# Sixteen mutants of a nanobody, read through their contacts

The target is the HotDog ACOT-type domain-containing protein from Clostridiales bacterium 38-18.

Target sequence: MLKTSRLIKSEDLNHHGTLFAGRMAEWFVEASFGAAAVAVKNPDQIVCLKVHGLEFRRPAKKGDLIELTAQIANHGRTSITVHCDAKSAISHEPYVSGFITFVNVDEMGNKQPHNLEISYETEELKRLNLEAKALK

Starting nanobody: QVQLQESGGGLVQPGGSLRLSCAASGSISSLNVMGWYRQTPGNQRELVATITSGGLKIYADSLKGRFTISRENAENTVYLQMNSLKPEDTAIYYCKYLKITSDFRFKSYWGQGTQVTVSS

The predicted pose of the binder on its target:
């Protein structure tokens, strides 16, 4: 599990006064990549295979404090699927959630086993694991 | 294209310190990872430390505590503070820039390397 926080500033806003969707997507990918990279202990071995979509539930505004929580929800032999959730650090209102699949690769870019040993034993992780397994 | 300029290598006695720096220029991305790898003759490059554009740090387990990575995002510059240097730290140190594009493609760029030599 990796948690990161972002304070929404004027430079992050679109012309409607809400957070740019592109900025949120960058933070989402960065947090998710970080969770995978920390698990394998080498960012060079991790490349993005698929973003399974971002579900935008609420706009974020100037002065909002957002907490992104990224955790591994599923894995195959070479793949790592991360769930990321962005919520208000104060009210816990959801802003964005989604899944990203990364692949562990060698120096030539070919898929290779990551050898992670991860169990999905908490109620939250069991739910996320089922959701991640249903992704196409 | 991203260009990398390393500096700060050299000769140092055991127990000494060095600070490496690496400045990135060209087609910089807001989402990136910068870091240091090292290589000795006959061996593959090994991770030393990395830092994401958001400040997440990853160190090789054997080096944690002696080396500190930091970055200055306004100047796209990464630093490696190396303390308590040992002869086994002698290597060529390479800067790496991992570019993550707005469509989330990953591209790697390497510096030419800077020599660090630890000997009495």
């Amino acid at each position: 599990m990796l948690k990161t926080s972002r304070l929404i500033k004027s430079e992050d806003l679109n012309h409607h006064g809400t957070l740019f969707a592109g900025r949120m997507a960058e933070w989402f990918v960065e947090a998710s990549f970080g969770a995978a990279a920390v698990a394998v202990k080498n960012p060079d071995q991790i490349v993005c295979l698929k973003v399974h979509g971002l579900e935008f539930r609420r706009p974020a505004k100037k002065g909002d404090l957002i907490e992104l929580t990224a955790q591994i929800a599923n894995h195959g032999r070479t793949s790592i699927t991360v769930h990321c959730d962005a919520k208000s650090a104060i009210s816990h209102e959801p802003y964005v959630s989604g899944f990203i699949t990364f692949v562990n690769v060698d120096e030539m870019g070919n898929k290779q086993p990551h050898n992670l040993e991860i169990s999905y034993e908490t109620e939250e992780l069991k739910r996320l694991n089922l959701e991640a397994k249903a992704l196409k | 294209q991203v260009q990398l300029q390393e500096s700060g290598g050299g000769l140092v006695q055991p127990g000494g310190s060095l600070r490496l720096s690496c400045a990135a220029s060209g087609s910089i991305s807001s989402l990136n990872v910068m870091g240091w790898y090292r290589q000795t003759p006959g061996n593959q490059r090994e991770l030393v430390a990395t830092i994401t554009s958001g400040g997440l740090k990853i160190y090789a387990d054997s080096l944690k505590g002696r080396f500190t990575i930091s970055r200055e995002n306004a100047e796209n510059t990464v630093y490696l503070q190396m303390n308590s240097l040992k002869p086994e730290d002698t290597a060529i140190y390479y800067c790496k820039y991992l570019k993550i594009t707005s469509d989330f493609r990953f591209k790697s760029y390497w510096g030419q390397g800077t020599q660090v030599t630890v000997s009495s």

Every structure and every binding outcome described here was computed, and none was measured in the laboratory.

## 1. I58F + F104L

The first mutant changed Ile58 in CDR2 to Phe and Phe104 in CDR3 to Leu (residues are numbered sequentially along each chain). It ranked worse than the starting design in the prediction, so the start remained the best design so far. Neither the start nor this mutant had a trustworthy predicted pose, so there were no reliable contacts to compare. One change enlarged a side chain and the other removed an aromatic ring, but the result can't be assigned to either.

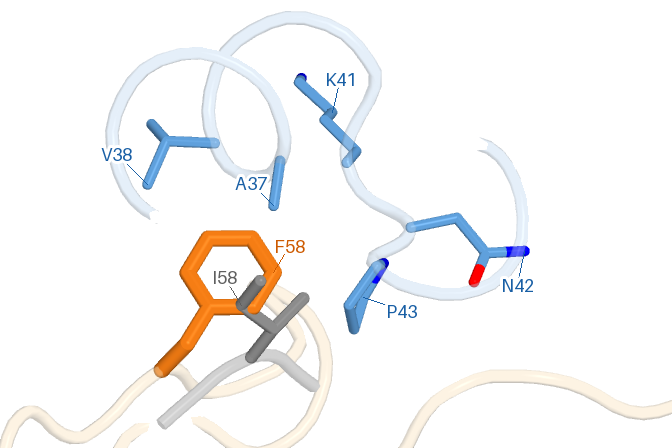
Close-up of I58F near the target's Ala37, Val38, Lys41, Asn42 and Pro43, with the old side chain in gray, the new one in orange and the target's residues in blue. The close-ups each come from a single predicted structure, whose polar contacts are dashed; the text follows the consensus of the predictions, so the two can differ.

## 2. L31I + K57E

Here Leu31 in CDR1 became Ile, and Lys57 in CDR2 became Glu. The mutant was predicted to bind about as well as the start, and it was not carried forward. Ile31 was modelled against the target's helical Glu26 and Glu30, while Glu57 held no steady contact with the target. With no dependable pose for the start, it is unclear whether the contacts at position 31 were new.

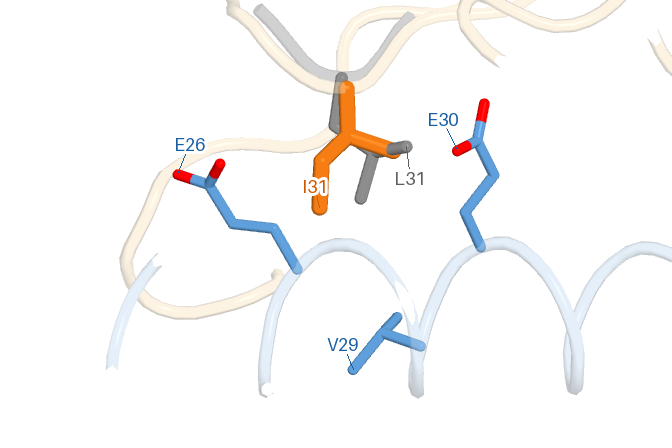
Close-up of L31I beside the target's Glu26, Val29 and Glu30.

## 3. L31V + I100L

This mutant also changed position 31, this time to Val, and paired it with Ile100 to Leu in CDR3. It came out ahead of the start in the prediction and became the best design so far. Val31 rested against the target's Glu26 and Glu30, as Ile31 had, and Leu100 also lay against Glu26. Both side chains probably cover the carbon-rich part of these glutamates. The two changes were made together, so their shares of the gain are unknown.

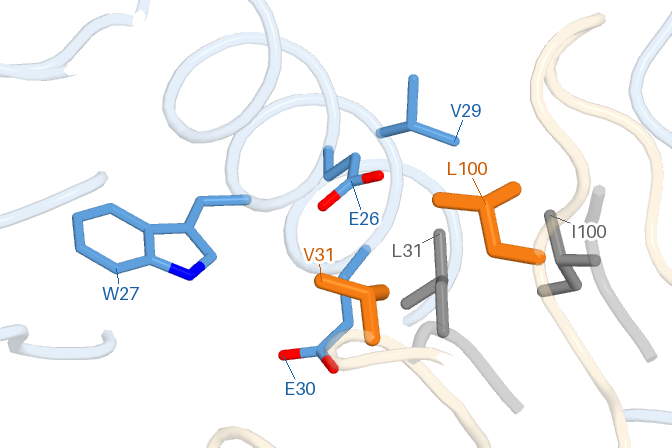
Close-up of L31V and I100L around the target's Glu26, Trp27, Val29 and Glu30.

## 4. I28V + S53T

Ile28 in CDR1 was changed to Val and Ser53 in CDR2 to Thr. The modelled interface improved, and both changes were kept. Position 28 had no steady contact with the target before or after. At position 53, Ser had hydrogen-bonded to the target's Arg6 and Glu30, with a further hydrogen bond from its backbone to Glu30, and Thr kept all of these. Thr has the same hydroxyl group as Ser, which fits the unchanged bonding, but the listed contacts don't explain the gain.

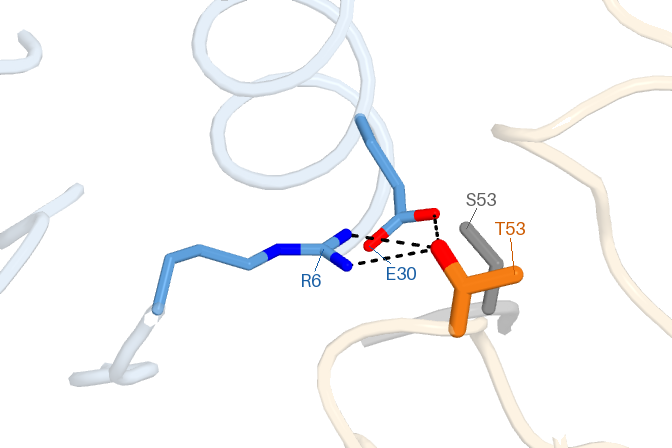
Close-up of S53T with the target's Arg6 and Glu30.

## 5. L56Y + L100V

Leu56 in CDR2 became Tyr, and Leu100 in CDR3 became Val. This pair was predicted to diminish binding by a wide margin and was dropped. In the best design so far, Leu56 sat against the target's Leu2, Gly34 and Val38, and Leu100 against Glu26. The mutant had no reliable pose, so the fate of those contacts is unknown. Tyr is larger and more polar than Leu, which may suit this nonpolar patch poorly, but the pair alone can't show which change did the harm.

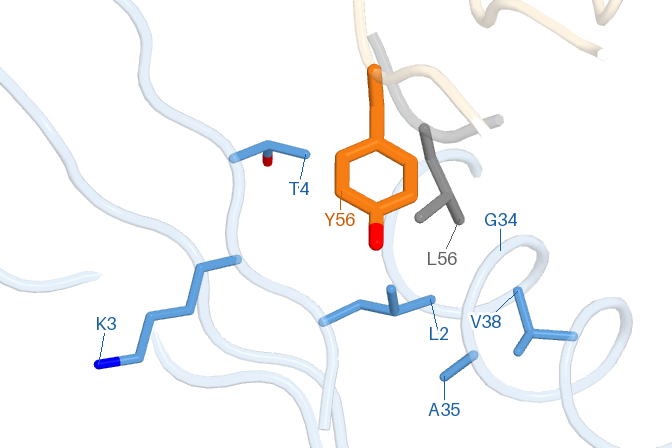
Close-up of L56Y near the target's Leu2, Lys3, Thr4, Gly34, Ala35 and Val38.

## 6. T52H + K96V

Thr52 in CDR2 was changed to His, and Lys96 in CDR3 to Val. The mutant ranked far worse in the prediction, and the best design so far stood. Thr52 had rested against the target's Glu30, while Lys96 had formed a salt bridge with the target's Asp44. Uncharged Val cannot form that salt bridge, a likely part of the loss. The mutant's pose was not dependable, and the effect of His52 was not isolated.

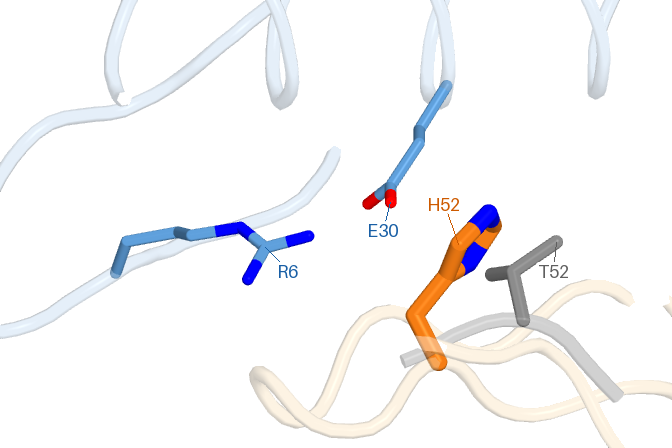
Close-up of T52H with the target's Arg6 and Glu30.

## 7. L100V

This mutant made the Leu100 to Val change in CDR3 on its own. It was expected to be a much weaker binder than the best design so far, and it was rejected. Leu100 had lain against the target's Glu26, and with Val the prediction no longer settled on a pose. Val is shorter than Leu and may cover Glu26 less well. This single change was enough for a large predicted loss, so it could account for much of the earlier failure alongside L56Y, whose own effect remains open.

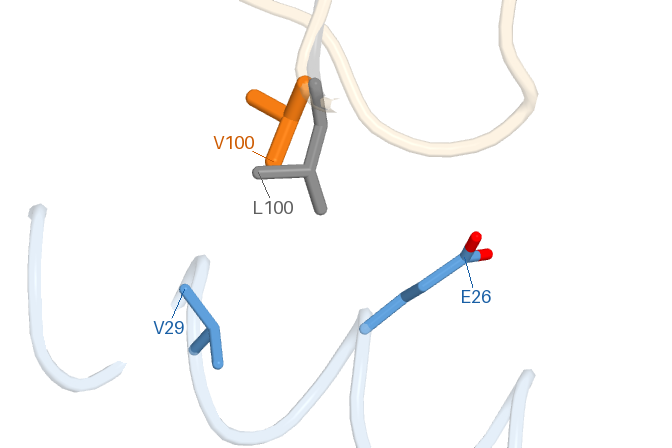
Close-up of L100V, laid onto the earlier design's pose, near the target's Glu26 and Val29.

## 8. L56I

Leu56 in CDR2 became Ile, with nothing else altered. The change was predicted to boost binding and was carried forward. Leu56 had touched the target's Leu2, Gly34 and Val38; Ile56 kept Leu2 and Gly34, gave up Val38 and picked up Thr4. The two side chains are equally greasy and differ only in where they branch, so the gain probably reflects a better fit of shape.

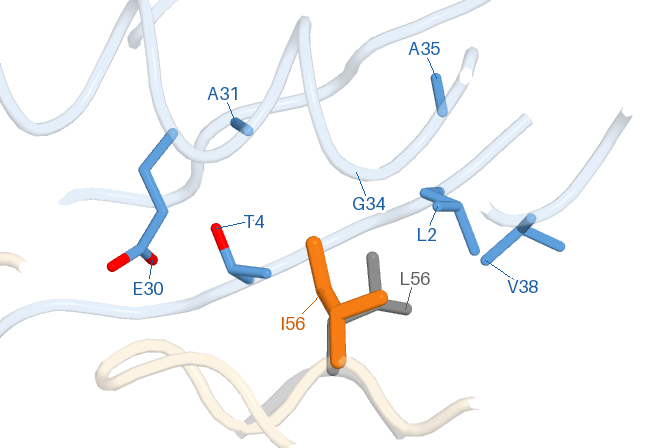
Close-up of L56I among the target's Leu2, Thr4, Glu30, Ala31, Gly34, Ala35 and Val38.

## 9. S30R + S108G

Ser30 in CDR1 was changed to Arg, and Ser108 in CDR3 to Gly. Together they ranked better in the prediction and joined the best design so far. Ser30 had hydrogen-bonded to the target's Arg23; Arg30 instead lay along Arg23, despite the two like charges. Position 108 had no steady contact in either version. Elsewhere, the binder's Thr52 gained a hydrogen bond to Glu30, Leu98 reached Pro43, and the Arg105 side chain hydrogen-bonded to the backbone of Cys48. These added contacts may outweigh the nearby like charges, though the pair leaves each change's share unknown.

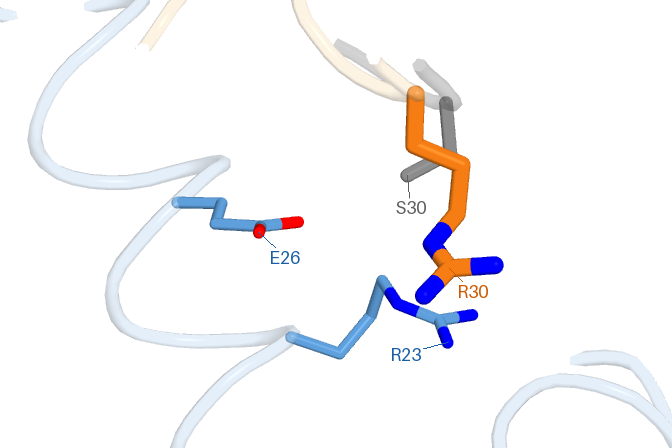
Close-up of S30R near the target's Arg23 and Glu26.

## 10. F106V

Phe106 in CDR3 became Val. The modelled interface deteriorated, so Phe106 stayed. Both side chains touched the target's Phe33, but Val is smaller and has no aromatic ring, so it probably covers Phe33 less fully. Contacts shifted elsewhere too: the binder's Ile56 lost Gly34, Leu100 lost Glu26 and Arg105 lost Val47, while Arg30 gained Glu26, Val33 gained Pro43 and Leu98 gained Phe33.

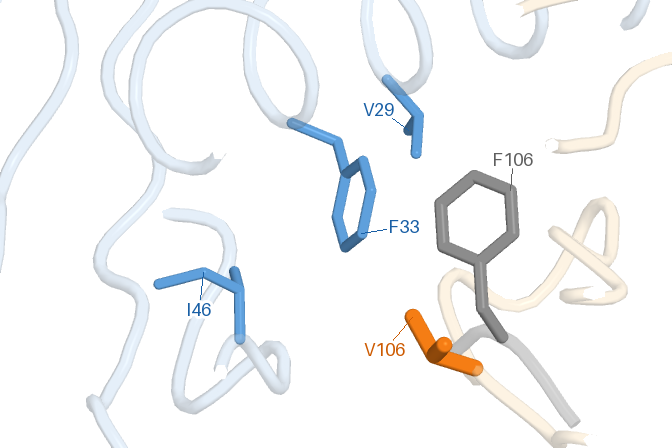
Close-up of F106V near the target's Val29, Phe33 and Ile46.

## 11. R30K + F104L

Arg30 in CDR1 was changed to Lys, and Phe104 in CDR3 to Leu. This mutant came out behind in the prediction and was set aside. Lys30 still touched the target's Arg23 and gained a salt bridge with Glu11. Phe104 had bridged the target's Val29 and Val51, whereas Leu104 kept only Val29. The binder's Leu98 also lost Pro43, and Arg105 lost Val47. The smaller Leu may fill the space between the valines less well, but the two changes were not tested apart.

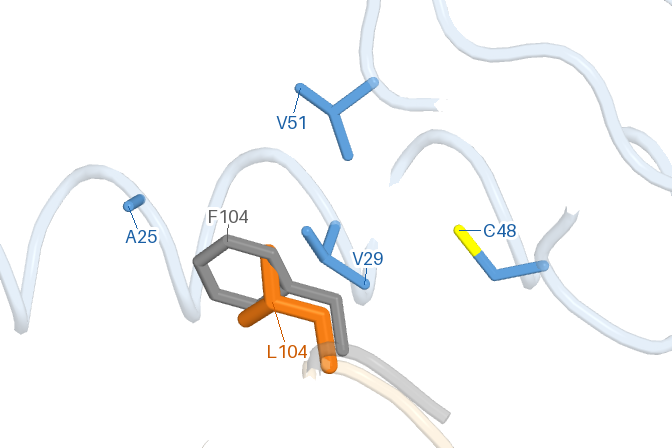
Close-up of F104L near the target's Ala25, Val29, Cys48 and Val51.

## 12. N32E

Asn32 in CDR1 became Glu. The prediction put this mutant far behind, and Asn32 was retained. Both residues made only slight contact with the target's Glu30. However, a negative charge now sat near another negative charge, and repulsion is a plausible reason for the loss. The binder's Thr53 lost its hydrogen bonds to Arg6 and Glu30, including the one from its backbone. New contacts from Val33 to Pro43 and from Leu100 to Val29 did not make up for this.

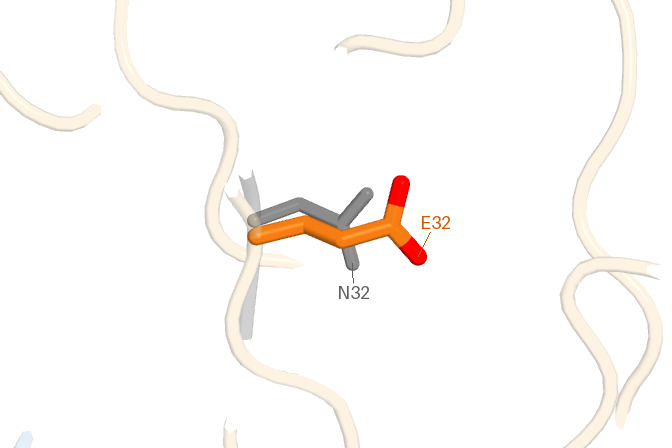
Close-up of N32E, with no target residue close enough to be drawn.

## 13. V31Y + F104R

Val31 in CDR1 was changed to Tyr, and Phe104 in CDR3 to Arg. The mutant was expected to be a far weaker binder and was not kept. Val31 had nestled against the target's Glu26 and Glu30, and Phe104 against Val29 and Val51. No trustworthy pose remained to show what replaced those contacts. A charged Arg is a poor match for two valines, which may have contributed, but the much bulkier Tyr31 could also be to blame.

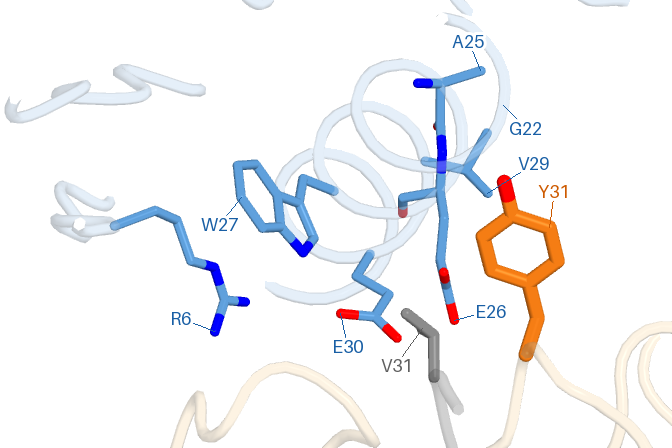
Close-up of V31Y near the target's Arg6, Gly22, Ala25, Glu26, Trp27, Val29 and Glu30.

## 14. R30Q

Arg30 in CDR1 became Gln. This mutant was predicted to be roughly level with the best design so far, which therefore kept its Arg. Gln30 still lay against the target's Arg23 and added hydrogen bonds to Arg23 and Asp12, while the binder's Leu98 lost Pro43. Gln removes the like charge beside Arg23, yet no clear predicted advantage followed; the gains and the loss may roughly cancel.

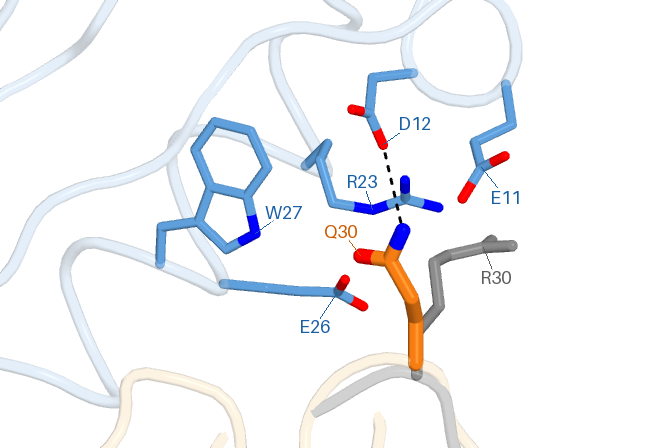
Close-up of R30Q near the target's Glu11, Asp12, Arg23, Glu26 and Trp27.

## 15. I58P + F104W

Ile58 in CDR2 was changed to Pro, and Phe104 in CDR3 to Trp. The pair ranked worse in the prediction and went no further. Trp104 kept Val29 and Val51 and added the target's Ala25, Glu26 and Cys48. Pro58 kept Ala37 and gained Pro43 but lost Val38 and Lys41. The binder's Tyr37 also lost Asp44, and Asp61 lost its salt bridge with Lys41. Leu47 gained Asn42, Tyr59 gained Lys41, and the Gly54 backbone hydrogen-bonded to Thr4. The lost salt bridge may have mattered, but contacts alone don't settle why a mutant with so many new ones fell behind.

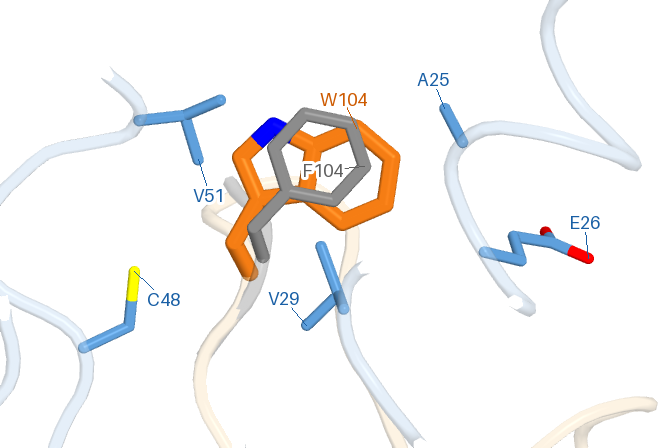
Close-up of F104W near the target's Ala25, Glu26, Val29, Cys48 and Val51.

## 16. I56K + F106L

Ile56 in CDR2 became Lys, and Phe106 in CDR3 became Leu. Predicted binding dropped sharply, and neither change was adopted. Ile56 had touched the target's Leu2, Thr4 and Gly34, and Phe106 had touched Phe33. The mutant lacked a dependable pose. A charged Lys is likely to fit poorly in the mostly nonpolar spot Ile56 occupied, though the loss of the aromatic ring at 106 may also have counted.

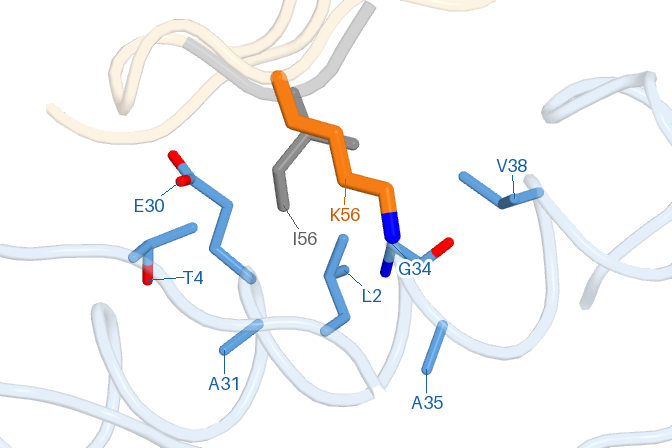
Close-up of I56K, laid onto the earlier design's pose, near the target's Leu2, Thr4, Glu30, Ala31, Gly34, Ala35 and Val38.

## The final design

The best design overall was the one reached with S30R + S108G. It carries seven changes from the start: I28V, S30R, L31V, S53T, L56I, I100L and S108G. It ranked far better than the start in the prediction and, unlike the start, has a confident predicted interface.

Final nanobody: QVQLQESGGGLVQPGGSLRLSCAASGSVSRVNVMGWYRQTPGNQRELVATITTGGIKIYADSLKGRFTISRENAENTVYLQMNSLKPEDTAIYYCKYLKLTSDFRFKGYWGQGTQVTVSS

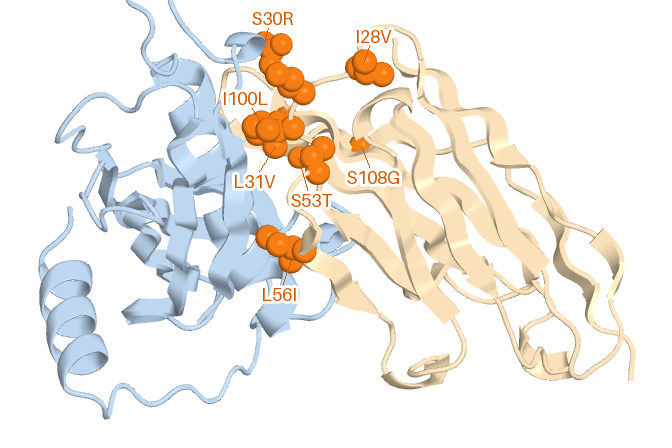
The whole final complex, with the target in pale blue, the binder in pale orange and the side chains that differ from the start as orange spheres.

## What this target wants from a binder

The predictions favor greasy side chains of the right size at the center of the interface. Position 56 should be Ile, which ranked better than Leu against Leu2, Thr4 and Gly34; Tyr and Lys there appeared only in pairs that fell far behind. Position 100 should be Leu against Glu26, since Val alone brought a large predicted loss. Val at 31 suits Glu26 and Glu30, while Tyr there was part of a failed pair.

Aromatic rings are favored in CDR3. Phe106 covers Phe33 and ranked better than Val. Phe104 sits between Val29 and Val51, and every pair that replaced it, with Leu, Arg or Trp, ranked worse, though no mutant tested it alone. Ile58, against Ala37, Val38 and Lys41, is likewise best kept, with the same doubt.

Around this core, polar and charged groups need suitable partners. Thr53 bonds with Arg6 and Glu30, Thr52 with Glu30, Lys96 with Asp44 and Asp61 with Lys41. Position 30 is more tolerant: Arg and Gln were predicted to perform about equally beside Arg23. What to avoid most clearly is a negative charge at position 32, close to Glu30. Extra contacts are also no guarantee of a better predicted binder, as the Trp104 mutant showed.